Target: WGR domain-containing protein from Iodobacter, possibly one domain of a longer protein: MAKKLSEEHQQLLDQLQSARCIEWHSIDPSRNRFRFYIIECLPADLFGMLELTIRNGRIGHVSANKPRCLVVVESVQEQVTAMRKECARRLKHGYMPVIVHQ
Binder: nanobody (VHH), the first parent sequence: QVQLQESGGGLVQPGGSLRLSCAASGDFFSNDYMGWYRQAPGHQRELVAVKFGIFLSDYTESVKGRFTISRDNARKMVYLQMNSLKPEDTAVYYCNAVRVRVGDDTRGPSLYWGQGTQVTVSS

A model of the two together, with the target as the first chain:
Amino acid sequence: MAKKLSEEHQQLLDQLQSARCIEWHSIDPSRNRFRFYIIECLPADLFGMLELTIRNGRIGHVSANKPRCLVVVESVQEQVTAMRKECARRLKHGYMPVIVHQ
Amino acid sequence: QVQLQESGGGLVQPGGSLRLSCAASGDFFSNDYMGWYRQAPGHQRELVAVKFGIFLSDYTESVKGRFTISRDNARKMVYLQMNSLKPEDTAVYYCNAVRVRVGDDTRGPSLYWGQGTQVTVSS
């Protein structure tokens, strides 16, 4: 079962709601865990469509680093909603935001 | 290079408290991941607490509500406040720093460990 977000995590989500790009890390040397996850709201394309992209992998390994599309939406509000959902998922999986760009 | 030195361990009765300190020296950066790990005899080293940036800490389940990690970047210090101590908390406690290049995930992490400080909880 997925873990429920704590009150501290809910407050962090609210602080992140205007972010356009977030780099997340999950680090535990005792489990050899050194993971990154980058999520970015791209500006509208020539057709007005808005993309949310992700890139993730093991820190220090180049082979798993290609960006991919998570979702394409038609409005900024939909893009923000998708971003918030993905941020919540990262927090539930033990990731922490380490770089935040507005 | 980061060098880590723990202090504050000792013998304490169940229900008591200790505050561990970790002094960092060398090229310490505010963006380093700082954590506390512990190792009991016959067990592998395990995560106790980790501090990411200024917003979030995470803890192993058995210490939630009892232990608090904090950091003081100006003094290059990391702390572990340990309350309501139990015999099961007996271990050598290690300070850890993980340096990653934030924004450049193609470089591997650098790991730094302290020498450890003994915490013994017994009546």
């Amino acid at each position: 079962m997925a873990k429920k977000l704590s009150e501290e995590h809910q407050q962090l989500l609210d602080q992140l709601q205007s972010a356009r790009c977030i780099e997340w890390h999950s680090i535990d040397p005792s489990r050899n865990r050194f993971r990154f996850y980058i999520i970015e709201c791209l500006p509208a394309d020539l057709f007005g469509m808005l993309e949310l992209t992700i890139r993730n992998g093991r820190i220090g390994h180049v082979s798993a680093n290609k960006p991919r599309c998570l979702v394409v939406v038609e409005s900024v509000q939909e893009q923000v909603t998708a971003m918030r959902k993905e941020c919540a998922r990262r927090l539930k999986h033990g990731y922490m935001p380490v770089i935040v760009h507005q | 290079q980061v060098q880590l030195q723990e202090s504050g361990g000792g013998l304490v009765q169940p229900g008591g408290s200790l505050r561990l300190s970790c002094a960092a020296s060398g090229d310490f950066f505010s963006n380093d991941y700082m954590g506390w790990y512990r190792q009991a005899p016959g067990h592998q080293r395990e995560l106790v607490a980790v501090k990411f940036g200024i917003f979030l800490s995470d803890y192993t389940e058995s210490v939630k509500g009892r232990f608090t990690i904090s950091r003081d970047n100006a003094r290059k210090m990391v702390y572990l406040q340990m309350n309501s101590l139990k015999p099961e908390d007996t271990a050598v406690y290690y300070c850890n720093a993980v340096r990653v290049r934030v924004g450049d995930d193609t470089r591997g992490p650098s790991l730094y460990w302290g020498q450890g400080t003994q915490v013994t909880v017994s009546s």
Structures and binding outcomes alike were computed here; nothing was measured.

## Variant 1: L56K

The substitution fell in CDR2 of the binder. In the parent sequence, L56 packed against L12 on a target helix and M96 on a target strand, a greasy contact on both sides.

Binding of this nanobody to the target, given L56K, was predicted to drop. The parent sequence stayed as it was. The model did not settle on a reliable placement for K56, so no new contacts could be read. A likely reason is that lysine brought a positive charge to a spot where leucine had met hydrophobic side chains.

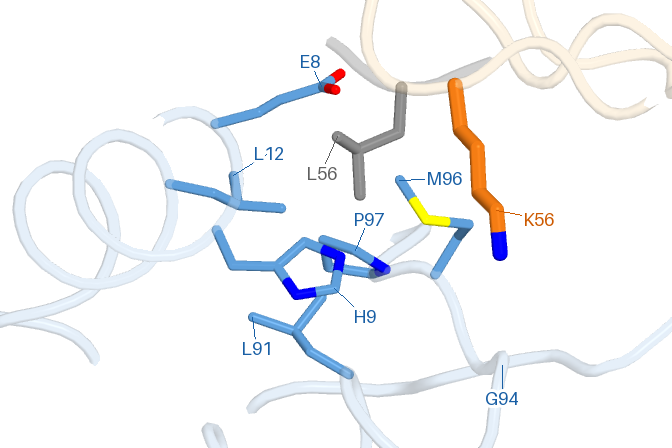
Close-up of L56K, with the old side chain in gray, the new one in orange and the target's residues, including L12, M96 and P97, in blue. In every panel, a dashed line is a polar contact in that particular model; the text goes by what most predictions agree on, which may be fewer bonds.

## Variant 2: V102A

This substitution shortened a side chain in CDR3. The binder's V102 had packed against V98 and I99 of the target.

Entry for the V102A variant. Predicted verdict: improved binder. A102 became part of the parent sequence. The alanine itself made only light contact with target E23 and I99, but the loop around it shifted. Binder V100 now reached target V98, G103 paired backbone to backbone with target G60, and D104 formed a salt bridge with target R55. Other contacts were lost, among them Y33 against target H25. The smaller side chain may have let CDR3 settle closer to the G60 loop.

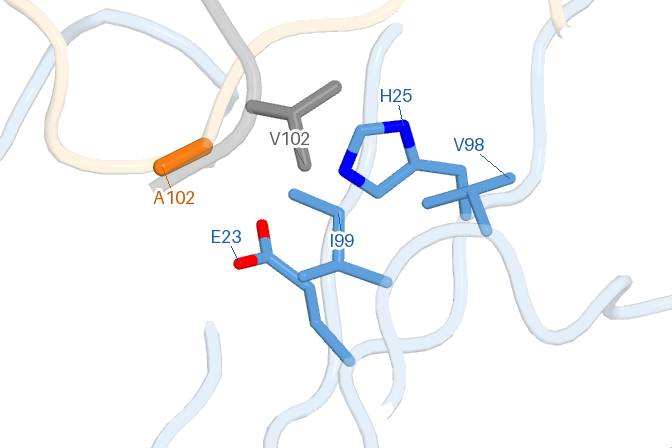
Close-up of V102A, with target residues E23, H25, V98 and I99 drawn.

## Variant 3: F52L/G103I/T106Y

Three substitutions came together. In CDR2, F52 packed against target M96 and V98. In CDR3, G103 made backbone hydrogen bonds to target E23 and G60, and T106 packed against target V62.

The binder was altered by F52L/G103I/T106Y, and its modelled grip on the target was tightened. All three residues were carried forward. L52 kept both of the contacts F52 had made. I103 kept the backbone pairing with G60, gave up the bond to E23, and laid its new side chain against target F36. Y106 only grazed G60. The D104 salt bridge with R55 disappeared. Isoleucine's added hydrophobic surface against F36 may have helped, though the set does not show which substitution mattered.

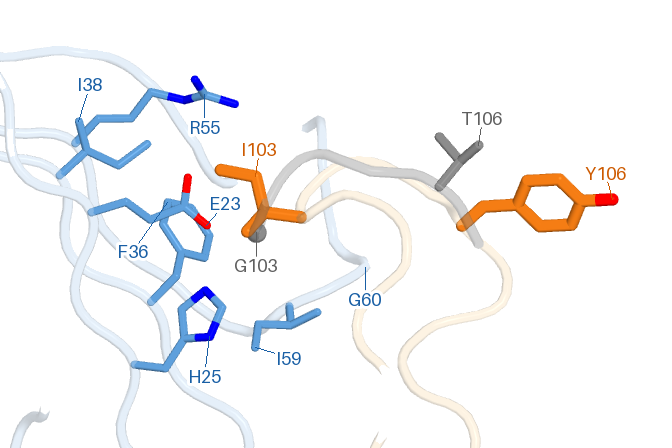
Close-up of G103I and T106Y, with target residues E23, F36, R55, I59 and G60 among those drawn.

## Variant 4: Y33F/A102F/L111Y

Y33 in CDR1 packed against target H25 and I27. A102 in CDR3 lightly touched target I59, and L111, near the end of CDR3, packed against target P29 and F34. All three positions received aromatic side chains.

Predicted affinity class for Y33F/A102F/L111Y: severely compromised. The parent sequence was kept. No dependable placement emerged for any of the three new residues, so the contacts cannot explain the loss. Crowding is one possibility, since A102F and L111Y both added bulk, but the variant does not separate them.

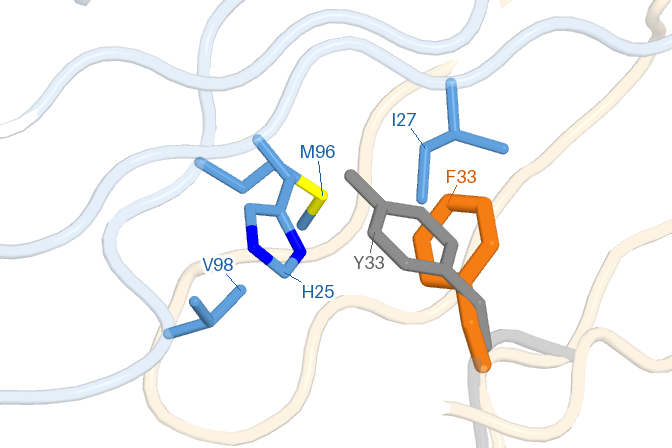
Close-up of Y33F, the variant laid onto the earlier design's pose, with target residues H25, I27, M96 and V98 drawn.

## Variant 5: N96V/V100E/L111V

All three substitutions were in CDR3. N96 lightly touched target P29, V100 packed against target H25 and I59, and L111 packed against target P29 and F34.

Given N96V/V100E/L111V, binding to the target was predicted to drop. None of the three was kept. V96 touched P29 as lightly as N96 had, and V111 held both P29 and F34. E100 gained a hydrogen bond to H25 but no longer packed against I59. Elsewhere, the binder's Y37 picked up a hydrogen bond to target D28. Placing a charged glutamate where valine had met I59 may have been costly, although the substitutions were not tested apart here.

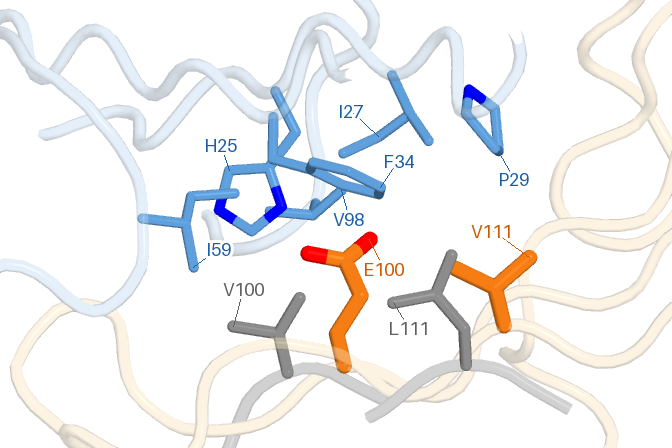
Close-up of V100E and L111V, with target residues H25, I27, P29, F34, I59 and V98 drawn.

## Variant 6: N96F/V100T/I103L

N96 and V100 were changed again, still from light contact with target P29 and packing against target H25 and I59. The third position, I103, packed against target F36 and paired with G60 through its backbone.

Entry for the N96F/V100T/I103L variant. Predicted verdict: badly impaired binder. The parent sequence did not change. None of the new side chains could be placed reliably, so there were no contacts to compare. Threonine is more polar than valine and may have suited the H25 and I59 site less well, but the loss cannot be assigned to any one substitution.

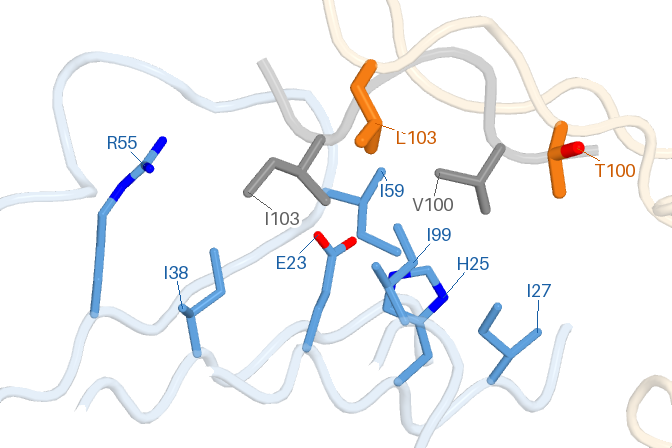
Close-up of I103L and V100T, the variant laid onto the earlier design's pose, with target residues H25, I38, R55 and I59 among those drawn.

## Variant 7: D58M/I103F/D105E

D58 in CDR2 formed a salt bridge with target K3. In CDR3, I103 packed against target F36 and paired with the G60 backbone, while D105 lightly touched G60.

The binder was altered by D58M/I103F/D105E, and its grip on the target was predicted to be greatly loosened. The parent sequence was retained. The positions of M58, F103 and E105 all remained uncertain in the model. D58M removed the charge that had faced K3, and I103F added bulk beside F36; either might have contributed, and the variant cannot tell them apart.

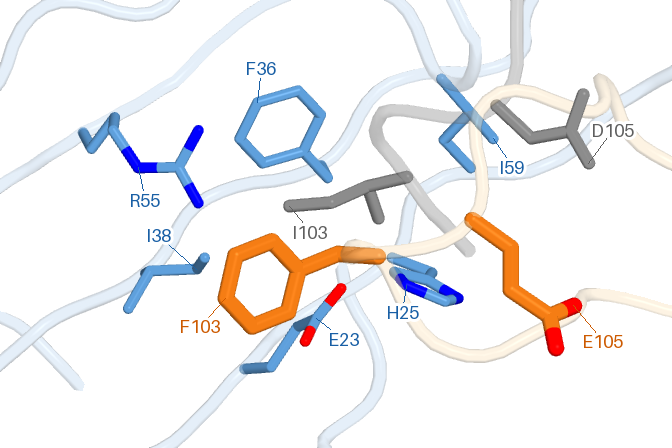
Close-up of I103F and D105E, with target residues F36, I38, R55 and I59 among those drawn.

## Variant 8: L52E/S57R/I103M

In CDR2, L52 packed against target M96 and V98, and S57 lightly touched M96. In CDR3, I103 packed against target F36, with its backbone paired to G60.

Predicted affinity class for L52E/S57R/I103M: severely compromised. No substitution was carried forward. E52 kept M96 but lost V98. R57 made slight contact with target E8 and M96. M103 held F36 and the G60 pairing and added contact with E23. Because position 103 kept its contacts, the acidic side chain at position 52, set against hydrophobic target residues, is a plausible source of trouble, though not an isolated one.

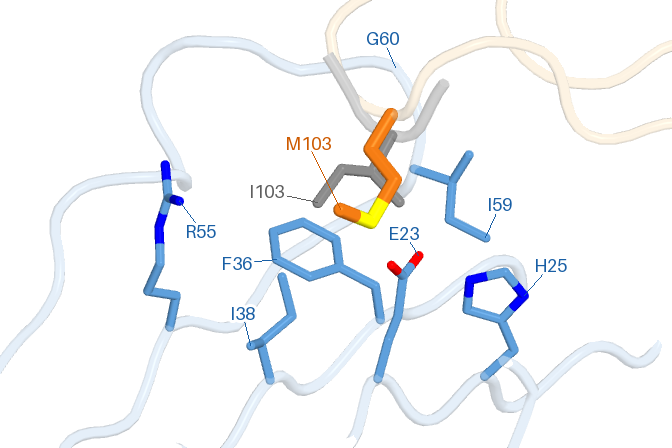
Close-up of I103M, with target residues E23, F36, I38, R55 and G60 among those drawn.

## Variant 9: V50K

This single substitution was in CDR2, where V50 lightly touched target M96.

Binding to the target, given V50K, was predicted to stay about level. The parent sequence kept V50. K50 packed against M96, and its side chain formed a hydrogen bond to the backbone of target I27. Y37 also gained a hydrogen bond to target D28. The contacts alone do not explain why these additions brought no predicted benefit.

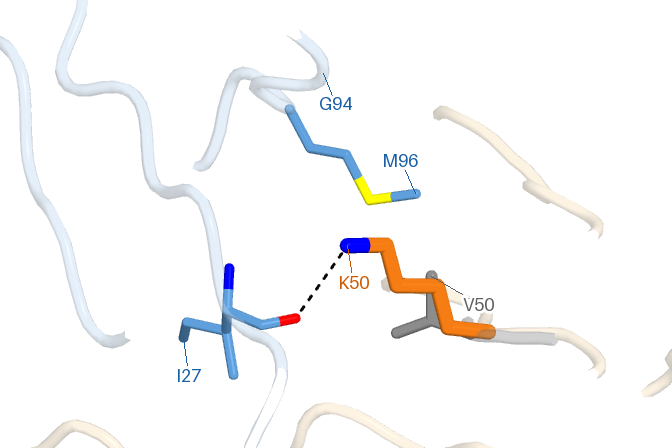
Close-up of V50K, with target residues I27, G94 and M96 drawn.

## Variant 10: L111S

L111 in CDR3 packed against target P29 and F34. The substitution replaced this greasy side chain with a small polar one.

Entry for the L111S variant. Predicted verdict: roughly equivalent binder. L111 remained in the parent sequence. S111 kept only a light touch on P29 and lost F34, while the binder's P109 gained contact with target I59. That neighboring contact may have made up for part of the hydrophobic surface lost.

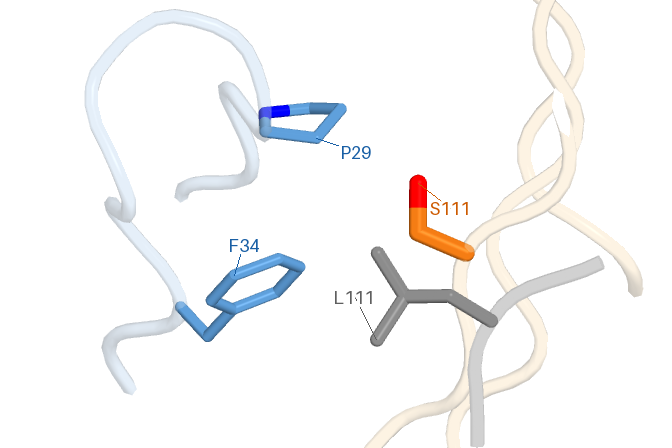
Close-up of L111S, with target residues P29 and F34 drawn.

## Variant 11: L52F/D58E/P109L

L52 packed against target M96 and V98, D58 formed a salt bridge with target K3, and P109 in CDR3 packed against target F34.

The binder was altered by L52F/D58E/P109L, and its modelled grip was kept about as it was. The parent sequence stood. F52 packed against V98 but not M96, while E58 packed against M96 in place of the K3 salt bridge. L109 held F34 and added target I59. D105 gained a salt bridge with target R55, but I103 lost both F36 and its backbone pairing with G60. These gains and losses may have roughly balanced.

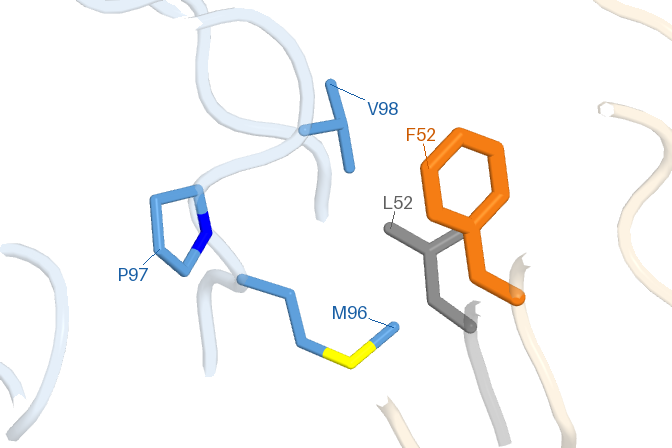
Close-up of L52F, with target residues M96, P97 and V98 drawn.

## Variant 12: S57D/A102L/P109N

S57 lightly touched target M96, A102 lightly touched target I59, and P109 packed against target F34.

Predicted affinity class for S57D/A102L/P109N: severely compromised. The parent sequence was unchanged. The model gave no trustworthy position for D57, L102 or N109. P109N put a polar side chain where proline had met the aromatic F34, which may have hurt, but the other two substitutions could equally have played a part.

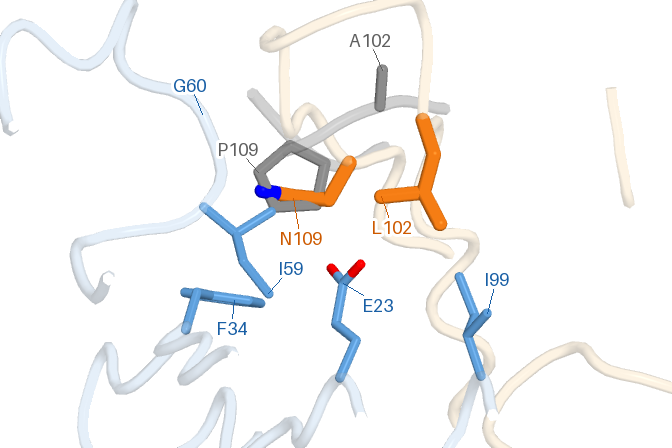
Close-up of P109N and A102L, with target residues E23, F34, I59, G60 and I99 drawn.

## Variant 13: P109D

This variant changed position 109 alone. P109 again started from its contact with target F34.

Given P109D, binding to the target was predicted to drop sharply. P109 was kept. D109 held no lasting contact with the target, and the loss spread: L111 no longer packed against F34, and Y37 lost P29 while gaining a hydrogen bond to target D28. A negative charge was probably a poor replacement for a hydrophobic residue facing F34.

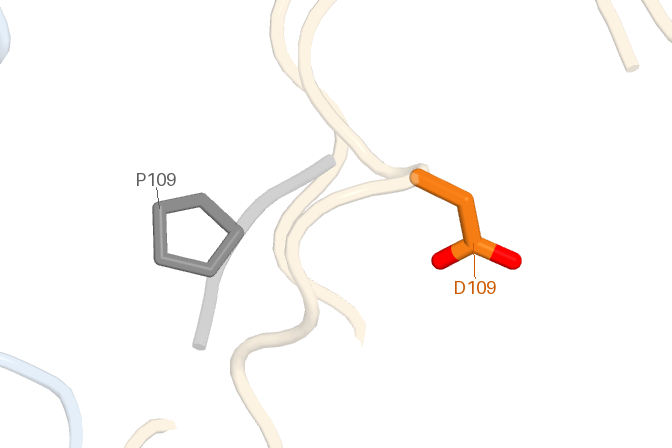
Close-up of P109D, the old binder laid onto the new pose, with no target residue close enough to be drawn.

## Variant 14: Y33H

In CDR1, Y33 packed against target H25 and I27. The substitution exchanged one aromatic ring for a smaller, more polar one.

Entry for the Y33H variant. Predicted verdict: about equivalent binder. The parent sequence kept Y33. H33 still packed against H25 and I27 and added a hydrogen bond to H25, while the binder's L47 gained contact with target D28. Histidine apparently preserved enough of tyrosine's aromatic contact to hold the interface steady.

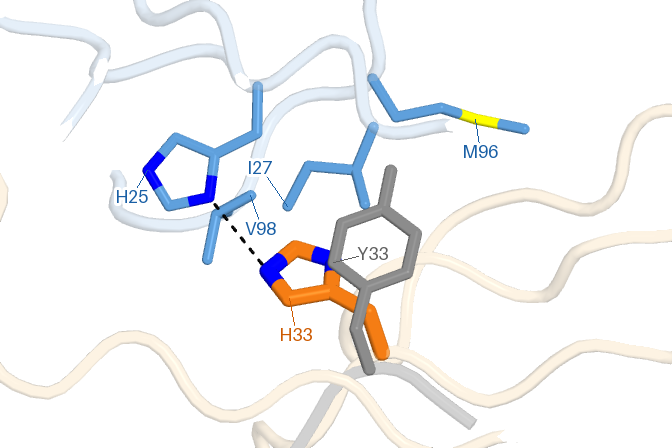
Close-up of Y33H, with target residues H25, I27, M96 and V98 drawn.

## Variant 15: V50L/D58L/Y106H

V50 lightly touched target M96, D58 formed a salt bridge with target K3, and Y106 in CDR3 grazed target G60.

The binder was altered by V50L/D58L/Y106H, and its grip was predicted to remain about the same. None of these substitutions entered the parent sequence. L50 lightly touched I27 and M96, L58 grazed target G94, and H106 stayed near G60. The K3 salt bridge was gone, as were the contacts of L52 with M96 and L56 with L12. The charge pair with K3 may therefore contribute little, unless the other substitutions offset its loss.

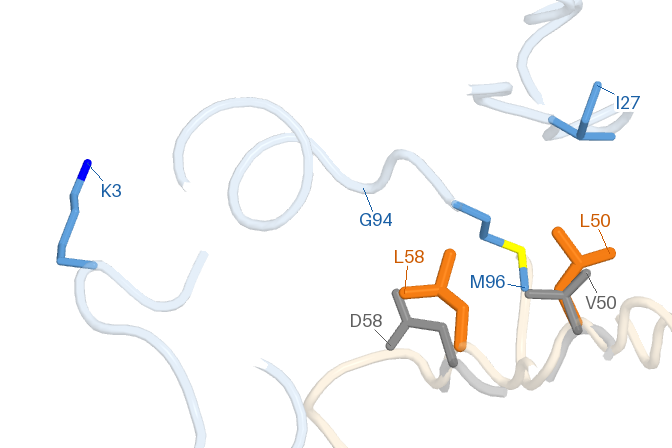
Close-up of D58L and V50L, with target residues K3, I27, G94 and M96 drawn.

## Variant 16: L111V

The substitution at position 111 was made alone, again starting from a leucine packed against target P29 and F34.

Predicted affinity class for L111V: improved. V111 was carried forward. It packed against the same two target residues as L111 had, and Y37 gained a hydrogen bond to target D28. Valine's smaller side chain may have fitted this site more easily, but the unchanged contacts at position 111 leave much of the gain unexplained.

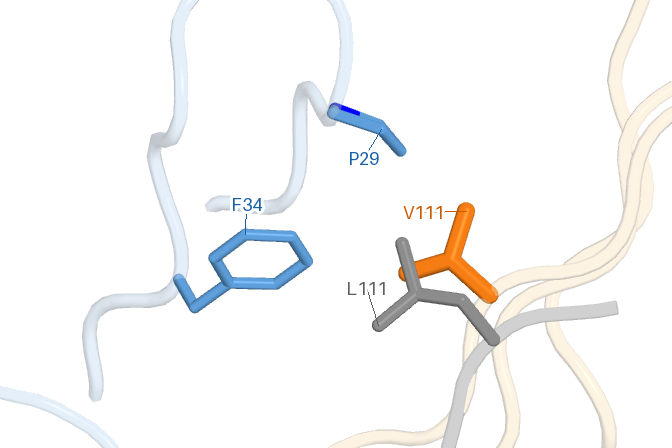
Close-up of L111V, with target residues P29 and F34 drawn.

## Variant 17: V100Y/I103V/D104N

V100 packed against target H25 and I59. I103 now packed against target E23, F36, I38 and V62, with its backbone paired to G60. D104 lightly touched V62.

Binding to the target, given V100Y/I103V/D104N, was predicted to drop. The parent sequence was kept. Y100 formed a hydrogen bond to E23 and packed against H25 and I99, but lost I59. V103 kept F36 and the G60 pairing, yet lost its other side-chain contacts. N104 packed against V62. The smaller valine at 103 covered less of the target, which may have outweighed the new contacts, though the three effects were not separated.

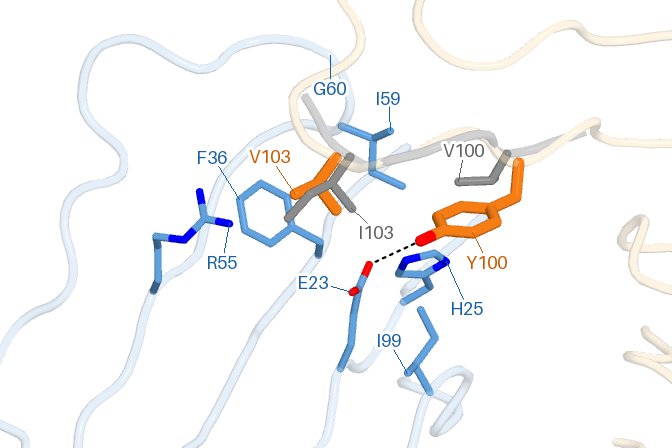
Close-up of I103V and V100Y, with target residues E23, H25, F36, I59 and G60 among those drawn.

## Variant 18: Y33T/L52Y/I54T

Y33 packed against target H25 and I27 and formed a hydrogen bond to H25. L52 packed against target M96 and V98. I54, also in CDR2, had no lasting contact with the target.

Entry for the Y33T/L52Y/I54T variant. Predicted verdict: improved binder. All three substitutions joined the parent sequence. T33 kept only I27, and T54 still made no steady contact. Y52 held M96 and V98, added H25 and I27, and formed a side-chain hydrogen bond to the backbone of I27. L56 also gained target V98. Tyrosine's larger aromatic, hydrogen-bonding side chain probably made up for what position 33 gave away, but the three were not tested singly.

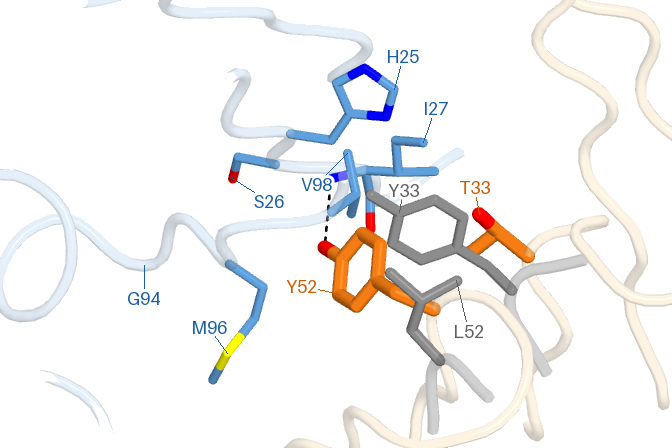
Close-up of L52Y and Y33T, with target residues H25, I27, M96 and V98 among those drawn.

## Variant 19: Y52D

Position 52 was changed alone. Y52 packed against target H25, I27, M96 and V98 and formed a hydrogen bond to the I27 backbone.

The binder was altered by Y52D, and its predicted grip on the target was loosened. Y52 was kept. D52 still reached M96 and V98 but lost H25, I27 and the hydrogen bond. Around it, T33 lost I27 and L56 lost V98, while Y37 gained a hydrogen bond to D28. The short, charged side chain likely suited this largely hydrophobic patch less well than tyrosine.

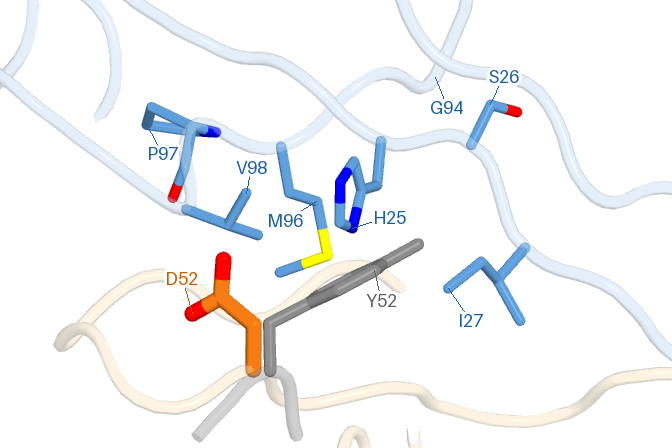
Close-up of Y52D, with target residues H25, I27, M96, P97 and V98 among those drawn.

## The final parent sequence

The best design overall was the parent sequence established by Y33T/L52Y/I54T. It was predicted to bind far better than the starting nanobody, from which it differed by Y33T, F52Y, I54T, V102A, G103I, T106Y and L111V.

Final binder: QVQLQESGGGLVQPGGSLRLSCAASGDFFSNDTMGWYRQAPGHQRELVAVKYGTFLSDYTESVKGRFTISRDNARKMVYLQMNSLKPEDTAVYYCNAVRVRAIDDYRGPSVYWGQGTQVTVSS

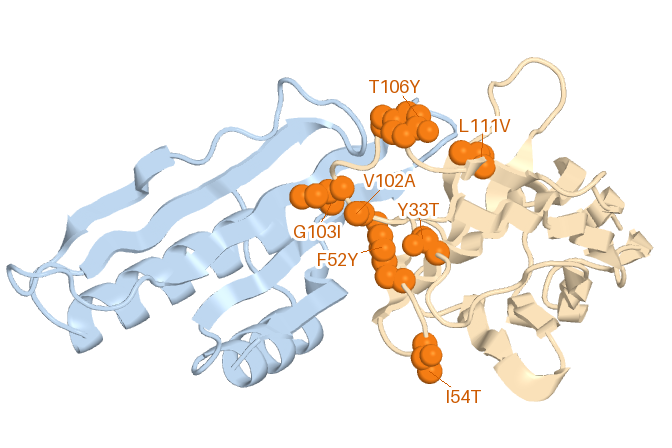
The whole final complex, with the target in pale blue, the binder in pale orange and the side chains that differ from the start shown as orange spheres.

## What this target wants from a binder

The predictions favored a mostly hydrophobic binder surface with a few well-placed hydrogen bonds. In CDR2, position 52 faced target H25, I27, M96 and V98. Tyrosine covered all four; aspartate alone weakened predicted binding, and glutamate appeared in a variant that lost heavily. Leucine at 56 suited L12, P97 and V98, whereas lysine did not.

In CDR3, the predictions favored a small residue at 102, where alanine alone outperformed valine. Isoleucine at 103 combined side-chain contact with F36 and I38 with backbone pairing to G60. Valine at 100 met H25 and I59; its replacements all fell in losing sets, so that preference is suggestive rather than isolated. Proline at 109 met F34 and I59. Leucine was tolerated there within a set, but aspartate alone was strongly unfavorable. At 111, beside P29 and F34, valine was predicted to do better than leucine, and serine about as well as leucine.

Some positions were more forgiving. Histidine at 33 held level, and threonine there belonged to an improving set. The salt bridge from D58 to K3 looked dispensable in two combined variants. The clearest thing to avoid was charge at 52, 56 or 109, where the target presented greasy or aromatic side chains. Added hydrogen bonds were no guarantee of a better prediction, as V50K showed.